The target is a cupin domain-containing protein from a Deltaproteobacteria bacterium, and the binder is a 93-residue minibinder.

Target sequence: MISTFVWAQGLKTQPRRVSKALRKKRFSREVFMAAKVVKEEERSFEPVEWGRTKNLFGPKSGGAEFLKINITEYAVGSGHRLHKHPGQEEVIFILDGEGVTLTDKGDVPVGPGSCIFVPAGEDHATFNVLKDKPLKALIIKSPPDEAK

Starting binder: MSDYKTVRRSFEANGFKVRISILVIDKVLVFIKVKYDDPEGRSVLLGQLMIKDGKVEFEPDPDYDPSITEEDIKKIAEKALEIALEVLEEVRK

The two are predicted to dock like this:
Amino acid sequence: MISTFVWAQGLKTQPRRVSKALRKKRFSREVFMAAKVVKEEERSFEPVEWGRTKNLFGPKSGGAEFLKINITEYAVGSGHRLHKHPGQEEVIFILDGEGVTLTDKGDVPVGPGSCIFVPAGEDHATFNVLKDKPLKALIIKSPPDEAK
Amino acid sequence: MSDYKTVRRSFEANGFKVRISILVIDKVLVFIKVKYDDPEGRSVLLGQLMIKDGKVEFEPDPDYDPSITEEDIKKIAEKALEIALEVLEEVRK
């Protein structure tokens, strides 16, 4: 039975471009960046409302300038509610499990190998539809910081 | 087994055409998207309801039309939940 109805206040947001202009730092020309490898188990999950997420790469983790790369698990009975990312594109690539992605044009079932591209500013939500395992996805956002 | 349905309904409220999308997963109501038609006829997000562990949380879209009062939004959200519970009963039959 529904026992509680609460009003949740959304934050007022203003549309804005990437809040960090990519600034060239003055470094020696002889500093070279090499490819980096991180395995999932080298990063720790942090809880979020719909499950848990871990950061693999971003500006503060491995020095990725243009990307934020996460692994996200949507818990059983849960989903990431409708939201949008002003000025930021998102890719959700399903690694394991089954889900449904809600978009302005319709609801699309997604499973392993599904690649969901979310244009900047488009509302979307993704829900786990299985009873017995997380929905697991690779999440890529670019640029890496949201305008808030 | 993935057993989910998305059910769409509409209603009139305070001069607005309201459209809702109701998500039921494994006979559990989990989510309601609430949109309305603006004066130009465009379908615009008003808010959403998340349902978990018997608790309902309504989150208004931060960019909703400020001419829609908080009381009217609350009434719209309550009507949306009422309709979604009827849908849930039908799904459970």
């Amino acid at each position: 039975m529904i026992s509680t109805f609460v009003w949740a206040q959304g934050l007022k947001t203003q549309p804005r471009r990437v809040s960090k202009a990519l600034r060239k730092k003055r470094f020696s020309r002889e500093v070279f960046m090499a490819a980096k490898v991180v395995k999932e188990e080298e990063r720790s999950f942090e809880p979020v409302e719909w499950g848990r997420t871990k950061n693999l790469f971003g500006p503060k983790s491995g020095g990725a300038e243009f990307l934020k790369i996460n692994i996200t698990e949507y818990a059983v009975g849960s989903g990431h509610r409708l939201h949008k990312h002003p000025g930021q594109e998102e890719v959700i690539f399903i690694l394991d499990g089954e889900g449904v992605t809600l978009t302005d044009k319709g609801d699309v079932p997604v499973g392993p190998g599904s690649c969901i591209f979310v244009p900047a500013g488009e509302d979307h939500a993704t829900f786990n539809v299985l009873k017995d395992k997380p929905l697991k996805a690779l999440i890529i956002k670019s640029p890496p910081d949201e305008a808030k | 087994m993935s057993d989910y349905k998305t059910v769409r309904r509409s209603f009139e409220a305070n001069g607005f055409k309201v459209r809702i999308s109701i998500l039921v997963i494994d006979k559990v109501l989990v989510f309601i998207k609430v949109k309305y038609d603006d004066p130009e006829g465009r379908s615009v997000l008003l808010g959403q309801l998340m349902i978990k562990d018997g608790k309902v949380e309504f989150e208004p879209d931060p960019d909703y039309d400020p001419s829609i009062t908080e009381e009217d939004i609350k009434k719209i959200a309550e009507k949306a939940l009422e309709i979604a519970l009827e849908v849930l009963e039908e799904v459970r039959k």

The site combines target strand residues, including V100, L102, D107, P109 and F127, with loop residues such as R81, L82, D104, V129 and K131. All structures and effects described here come from computation, not experiment. Each step changes the baseline, meaning the best binder so far.

## Step 1: positions 1, 26 and 61

The changes are M1->L + D26->N + D61->Y, all in binder loops. M1 grazes target L130, D26 forms a salt bridge with target K131, and D61 has no stable partner.

The modeled complex suggests that this step tightens binding, and it becomes the baseline. N26 still rests against target K131 and hydrogen-bonds to the V129 backbone. Y61 hydrogen-bonds to target D123 and the backbone of L82 and H83, while L1 makes no lasting contact. The new bonds may outweigh the lost salt bridge, though no change is tested alone.

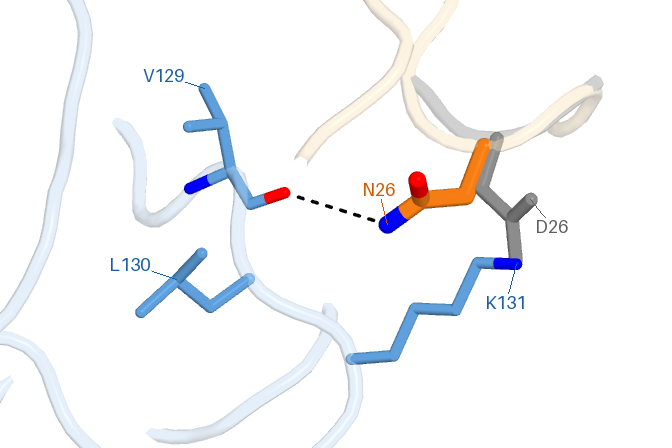
D26->N near target V129, L130 and K131, with the old side chain gray, the new one orange and target residues blue. Dashes in these pictures mark polar contacts in a single prediction; some don't hold up in repeat predictions, and the text doesn't count them.

## Step 2: positions 4, 21, 77 and 86

Next comes Y4->F + S21->K + A77->V + E86->K. Y4, on the first strand, lies against target V100, P109 and V129. S21, on the second, and helix residues A77 and E86 have no steady target contacts.

Following these changes, the binder is predicted to bind more tightly, and all are kept. F4 holds the same nonpolar patch without a hydroxyl. K21 lies along target L102 and forms a salt bridge with D107, a plausible source of the gain. Binder S2 also gains a bond to the target's V129 backbone, while the helix positions stay uninvolved.

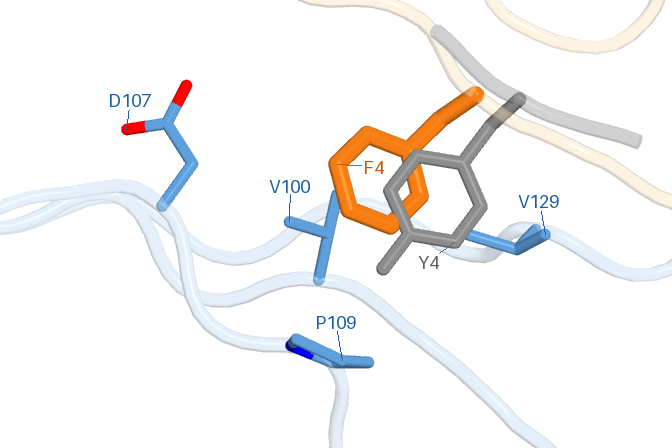
Y4->F with target V100, D107, P109 and V129.

## Step 3: positions 1, 2 and 6

This step makes L1->M + S2->E + T6->I. L1 brushes target K131, S2 sits against target V129 and L130 with its backbone bond, and T6 hydrogen-bonds to target D107.

Versus the baseline, the variant is predicted to be much the weaker binder. No reliable bound arrangement emerges. Isoleucine cannot supply threonine's hydroxyl, and glutamate may be too long or too charged to replace serine.

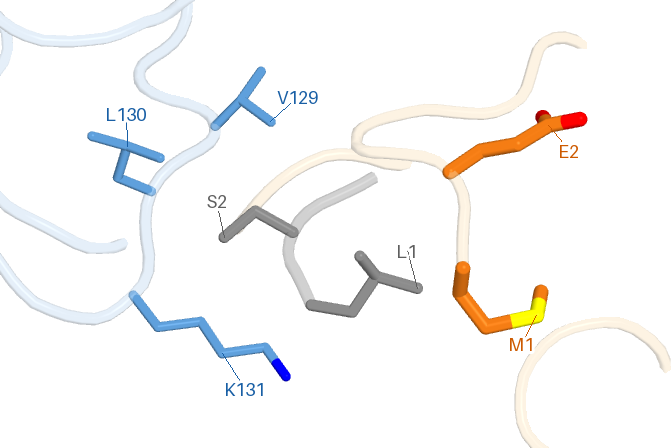
S2->E and L1->M laid onto the earlier pose, beside target V129, L130 and K131.

## Step 4: positions 23, 26 and 60

The changes are L23->M + N26->S + P60->D. L23, on the second strand, touches target L102 and F127, and N26 bonds to the target's V129 backbone. P60 has no steady contact.

These yield a binder expected to grip far less firmly. The binder shifts, M23 trades target F127 for V100 and D107, and S26 only skims V129. Binder S2 and T6 lose their hydrogen bonds too. Serine may be too short to stand in for asparagine.

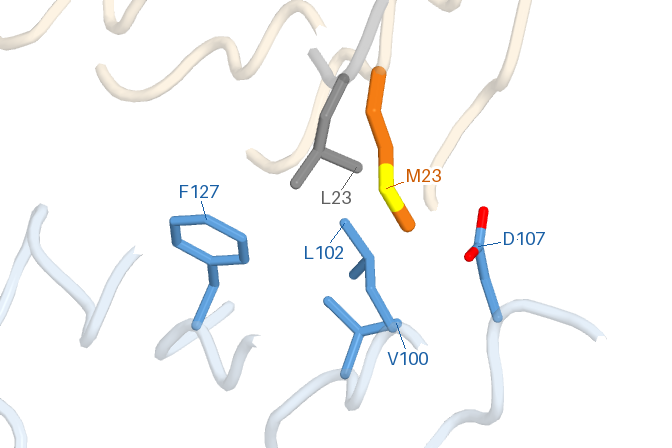
L23->M among target V100, L102, D107 and F127.

## Step 5: positions 50, 56 and 85

Here the changes are M50->L + V56->G + L85->V. M50, on the fourth strand, lies against target R81 and F127. V56 and L85 have no regular target partner.

The computed effect on binding is strongly negative. L50 keeps the same partners, so its contacts do not explain the drop, although binder K52 loses a bond to target S78. Glycine in a strand and a smaller helix residue may undermine the binder's own fold.

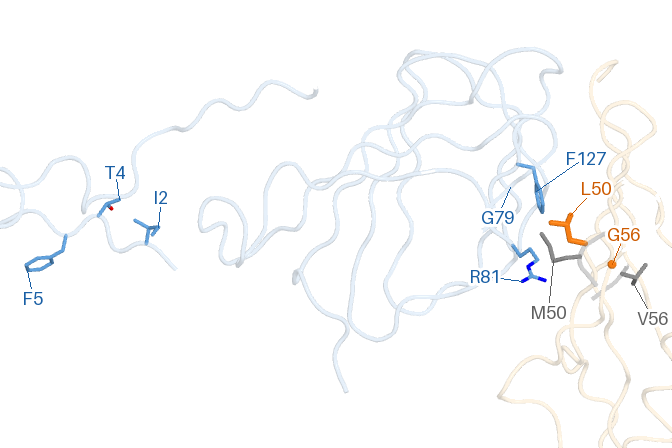
M50->L and V56->G, with target residues including G79, R81 and F127.

## Step 6: positions 2, 25 and 31

This step tries S2->G + I25->M + F31->H. S2 adjoins target V129 and L130, and I25 touches target F127 and V129. F31, on the third strand, meets target L82, L102 and F127.

The modeled complex suggests much looser binding. The pose moves, G2 makes only glancing contacts, M25 turns to target G77, and H31 loses L102. A smaller, more polar ring probably suits this hydrophobic patch poorly.

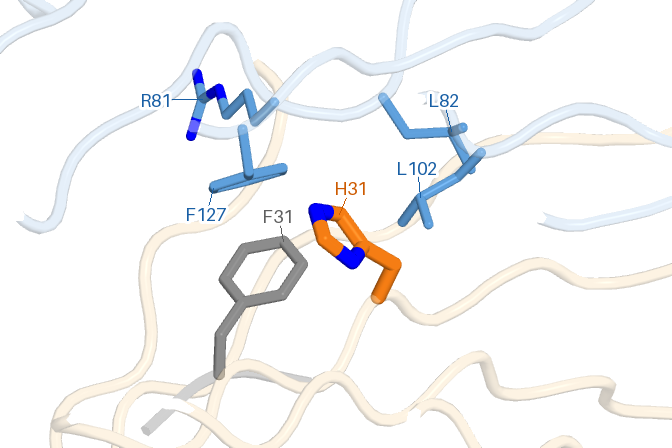
F31->H with target R81, L82, L102 and F127, the old binder laid onto the new pose.

## Step 7: positions 1, 4 and 23

The changes are L1->W + F4->I + L23->W. L1 is barely engaged, F4 covers target V100, P109 and V129, and L23 meets target L102 and F127.

Following them, the binder is expected to bind far less tightly. The model finds no dependable placement. Tryptophan may crowd the space leucine fills at position 23, and isoleucine lacks phenylalanine's broad face.

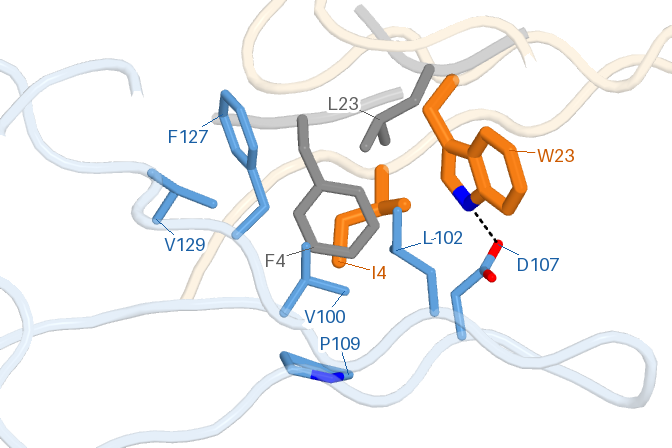
L23->W and F4->I with target V100, L102, D107, P109, F127 and V129.

## Step 8: positions 3, 23 and 57

Next is D3->N + L23->Y + E57->Q. D3 grazes target V129, and L23 contacts target L102 and F127. E57, on the fifth strand, pairs with target R81 but lies near the like-charged target E49.

The variant is predicted to be a far weaker binder than the baseline. N3 bonds to the target's V129 backbone, while binder S2 loses its hold there. Y23 bonds to target D107 but leaves F127, and Q57 has no partner. The new hydrogen bonds apparently cannot repay the lost packing and salt bridge.

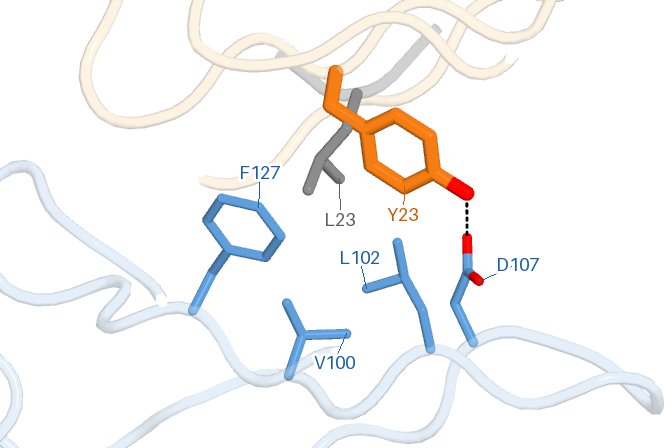
L23->Y with target V100, L102, D107 and F127.

## Step 9: positions 21, 29, 31 and 33

This step combines K21->P + L29->S + F31->L + K33->H. K21 pairs with target D107, F31 meets target L82, L102 and F127, and K33 touches target L82. L29 has no steady contact.

The result is a binder predicted to grip much less firmly, with no trustworthy pose. Proline removes a charge and can disrupt a strand, while leucine offers less surface than phenylalanine. Either could contribute.

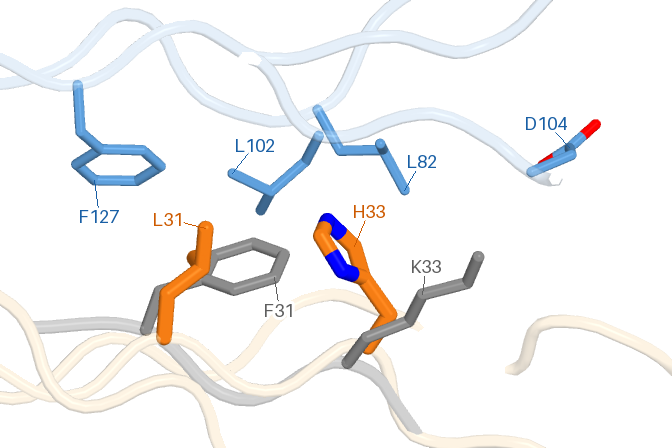
K33->H and F31->L laid onto the earlier pose, near target L82, L102, D104 and F127.

## Step 10: positions 2, 29 and 49

The changes are S2->I + L29->A + L49->N. Only S2 has steady target contacts, with V129 and L130.

The predicted effect is strongly negative. I2 retains target V129 but loses L130 and the hydrogen bond, and N49 just brushes target R81. Unchanged binder residues K21, V30 and F31 also lose packing, which hints that the leucines support the binding sheet.

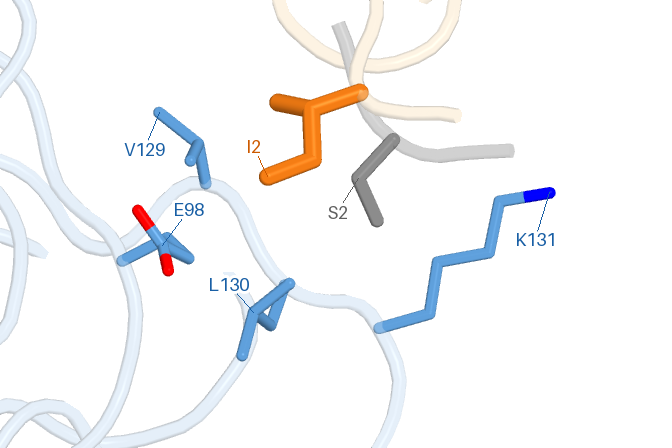
S2->I beside target E98, V129, L130 and K131.

## Step 11: positions 21, 25 and 31

This step makes K21->F + I25->F + F31->L. K21 engages target L102 and D107, I25 meets target F127 and V129, and F31 spans target L82, L102 and F127.

The modeling suggests far looser binding and gives no convincing complex. All the new side chains are hydrophobic, so shape and the missing lysine charge probably matter more than greasiness alone.

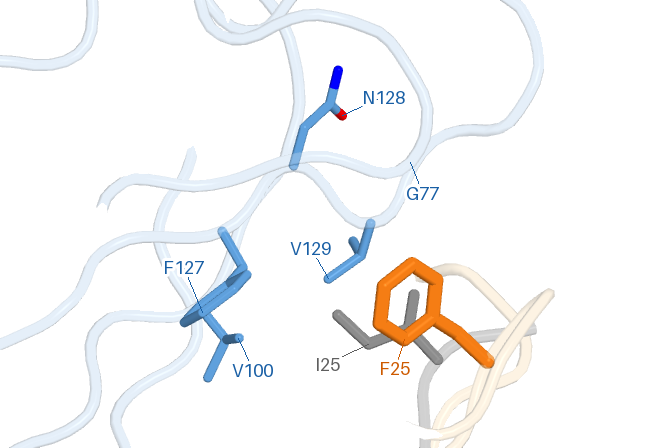
I25->F with target G77, V100, F127, N128 and V129.

## Step 12: positions 2, 49 and 58

The changes are S2->W + L49->F + F58->I. S2 touches target L130 and bonds to the V129 backbone, while strand residues L49 and F58 lack steady target contacts.

Following these changes, the binder is predicted to bind less tightly. W2 lies against target E98, V129 and L130 but makes no hydrogen bond. Binder E57 also loses its salt bridge to target R81, perhaps because changing neighboring F58 disturbs the strand.

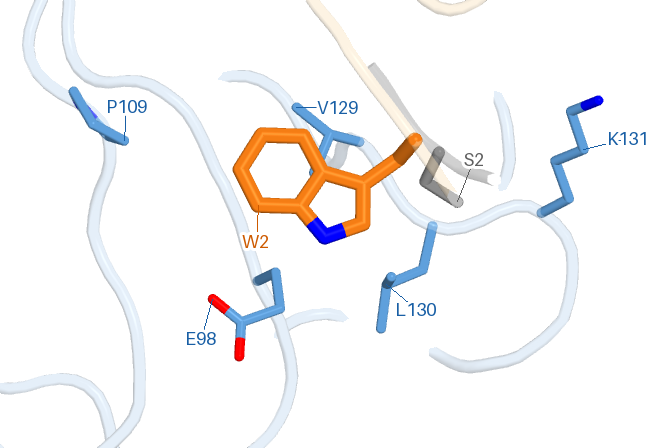
S2->W with target E98, P109, V129, L130 and K131.

## Step 13: positions 21, 73 and 85

Next comes K21->F + I73->V + L85->R. K21 lies along target L102 and pairs with D107. Helix residues I73 and L85 make no steady target contact.

Versus the baseline, this variant is expected to be much weaker. The binder repositions, F21 moves to target L82 and D104, and binder L23 loses target L102. The missing salt bridge may contribute, as may arginine's effect on helix packing.

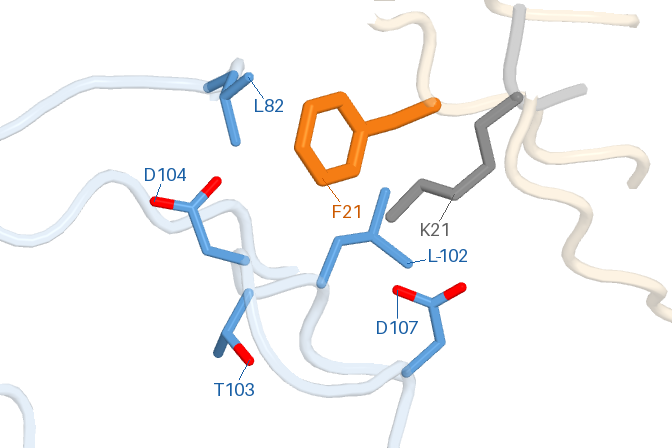
K21->F with target L82, L102, T103, D104 and D107.

## Step 14: positions 31, 55 and 57

This step tries F31->V + K55->T + E57->L. F31 contacts target L82, L102 and F127, E57 pairs with target R81, and K55 has no stable partner.

These yield a binder predicted to grip far less firmly, and its position on the target is unresolved. Valine probably leaves the hydrophobic patch underfilled, and leucine cannot form a salt bridge.

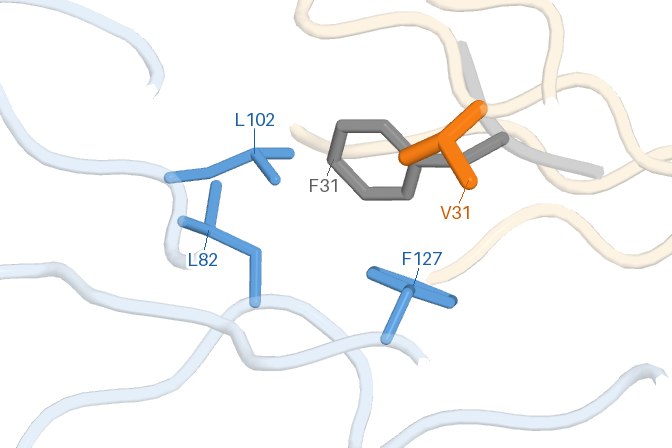
F31->V with target L82, L102 and F127.

## Step 15: positions 13, 57 and 61

The changes are A13->L + E57->D + Y61->D. A13, on the first strand, has no steady contact. E57 pairs with target R81 near target E49, and Y61 rests on and bonds to target D123.

The computed effect on binding is positive, and this variant becomes the baseline. D57 keeps the salt bridge without the close approach to target E49, so the shorter acid may ease repulsion. L13 and D61 have no steady target contacts. The tyrosine introduced in step 1 thus appears dispensable in this combination.

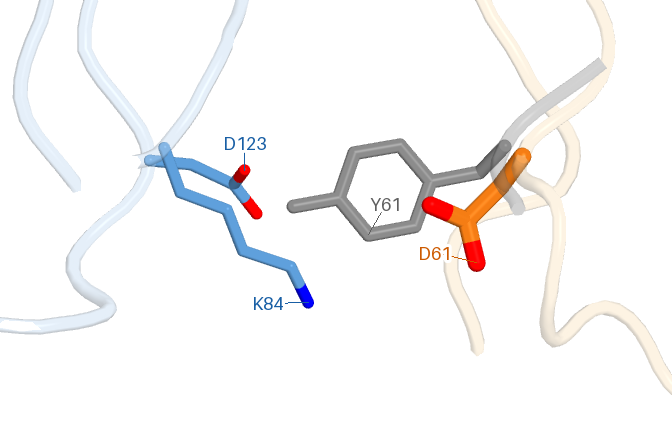
Y61->D near target K84 and D123.

## Step 16: positions 26, 50 and 59

Here the changes are N26->D + M50->I + E59->D. N26 holds the target's V129 backbone, M50 touches target R81 and F127, and E59 pairs with target R81.

The modeled complex suggests much looser binding. In a shifted pose, D26 only grazes target G77, I50 loses its partners, and binder K21 parts from target D107. D59 keeps its salt bridge but approaches target E49, so shortening an acid here seems to create repulsion.

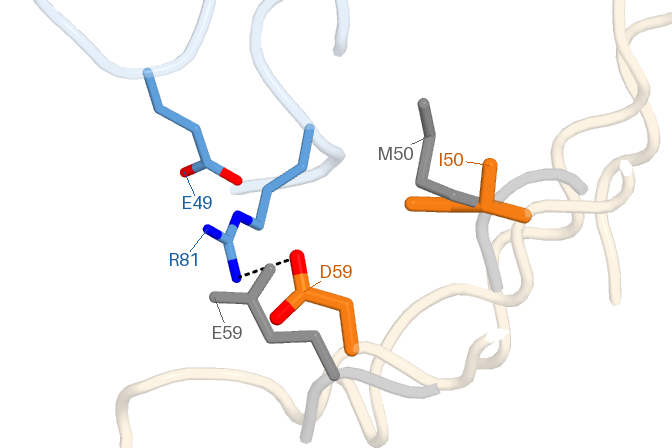
E59->D and M50->I with target E49 and R81, the old binder laid onto the new pose.

## Step 17: positions 2, 3, 26 and 45

This step makes S2->I + D3->E + N26->K + L45->M. S2 touches target V129 and L130, D3 skims V129, N26 engages target V129 and K131, and L45 contacts target L82.

Following these changes, the binder is expected to bind far less tightly. The pose shifts and I2 moves to target P109, while E3 and M45 keep their predecessors' partners. K26 loses the backbone bond and hardly reaches target K131, whose like charge may repel it.

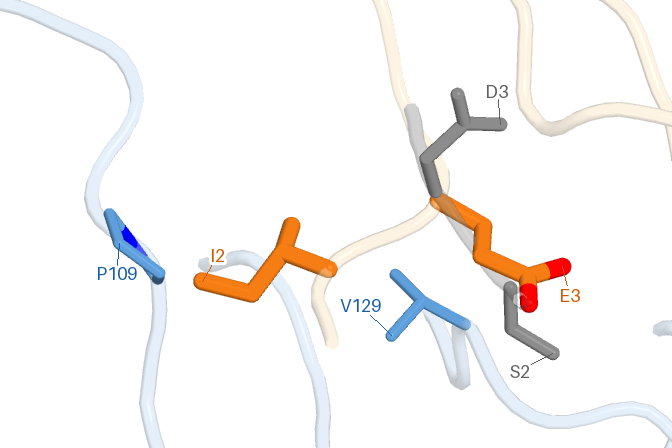
S2->I and D3->E with target P109 and V129, the old binder laid onto the new pose.

## The resulting design

The best design comes from step 15. It has a confidently modeled interface and is predicted to bind far better than the starting binder. Its net changes are M1->L + Y4->F + A13->L + S21->K + D26->N + E57->D + A77->V + E86->K.

Final binder: LSDFKTVRRSFELNGFKVRIKILVINKVLVFIKVKYDDPEGRSVLLGQLMIKDGKVDFEPDPDYDPSITEEDIKKIVEKALEIALKVLEEVRK

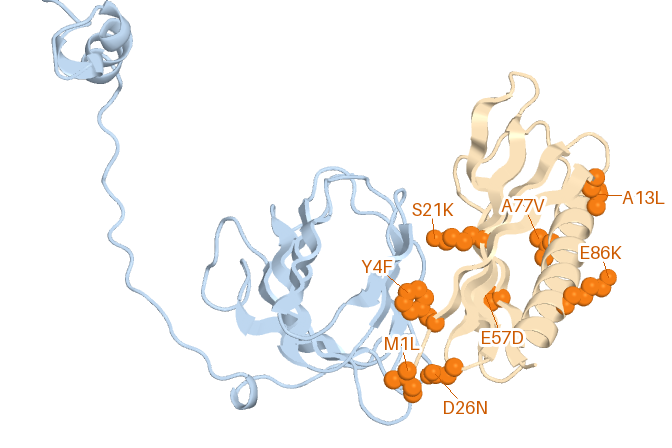
The final complex, with the target pale blue, the binder pale orange and side chains that differ from the start as orange spheres.

Because changes always come in groups, the preferences at single positions are inferences. The predictions favor a well-fitted hydrophobic center, with binder F31, L23, I25, V30 and M50 gathered around target F127, and F31 and L23 also covering L102. Binder F4 supplies an aromatic ring for target V100, P109 and V129, while K33, L45 and Q48 lie against target L82.

Around this center, the predictions favor complementary polar groups. Target D107 takes a lysine at binder position 21 and a hydroxyl at 6, and target D104 takes a lysine at 33. Target R81 takes acids, with aspartate at 57 and glutamate at 59 staying clear of target E49. The target's V129 loop suits a small serine at 2 and a neutral asparagine at 26.

The modeled results argue against shrinking binder F31, enlarging L23 or I25, replacing S2, or removing the charges at 21 and 57. They also suggest caution in changing hydrophobic residues away from the interface, which may hold the binding sheet in shape.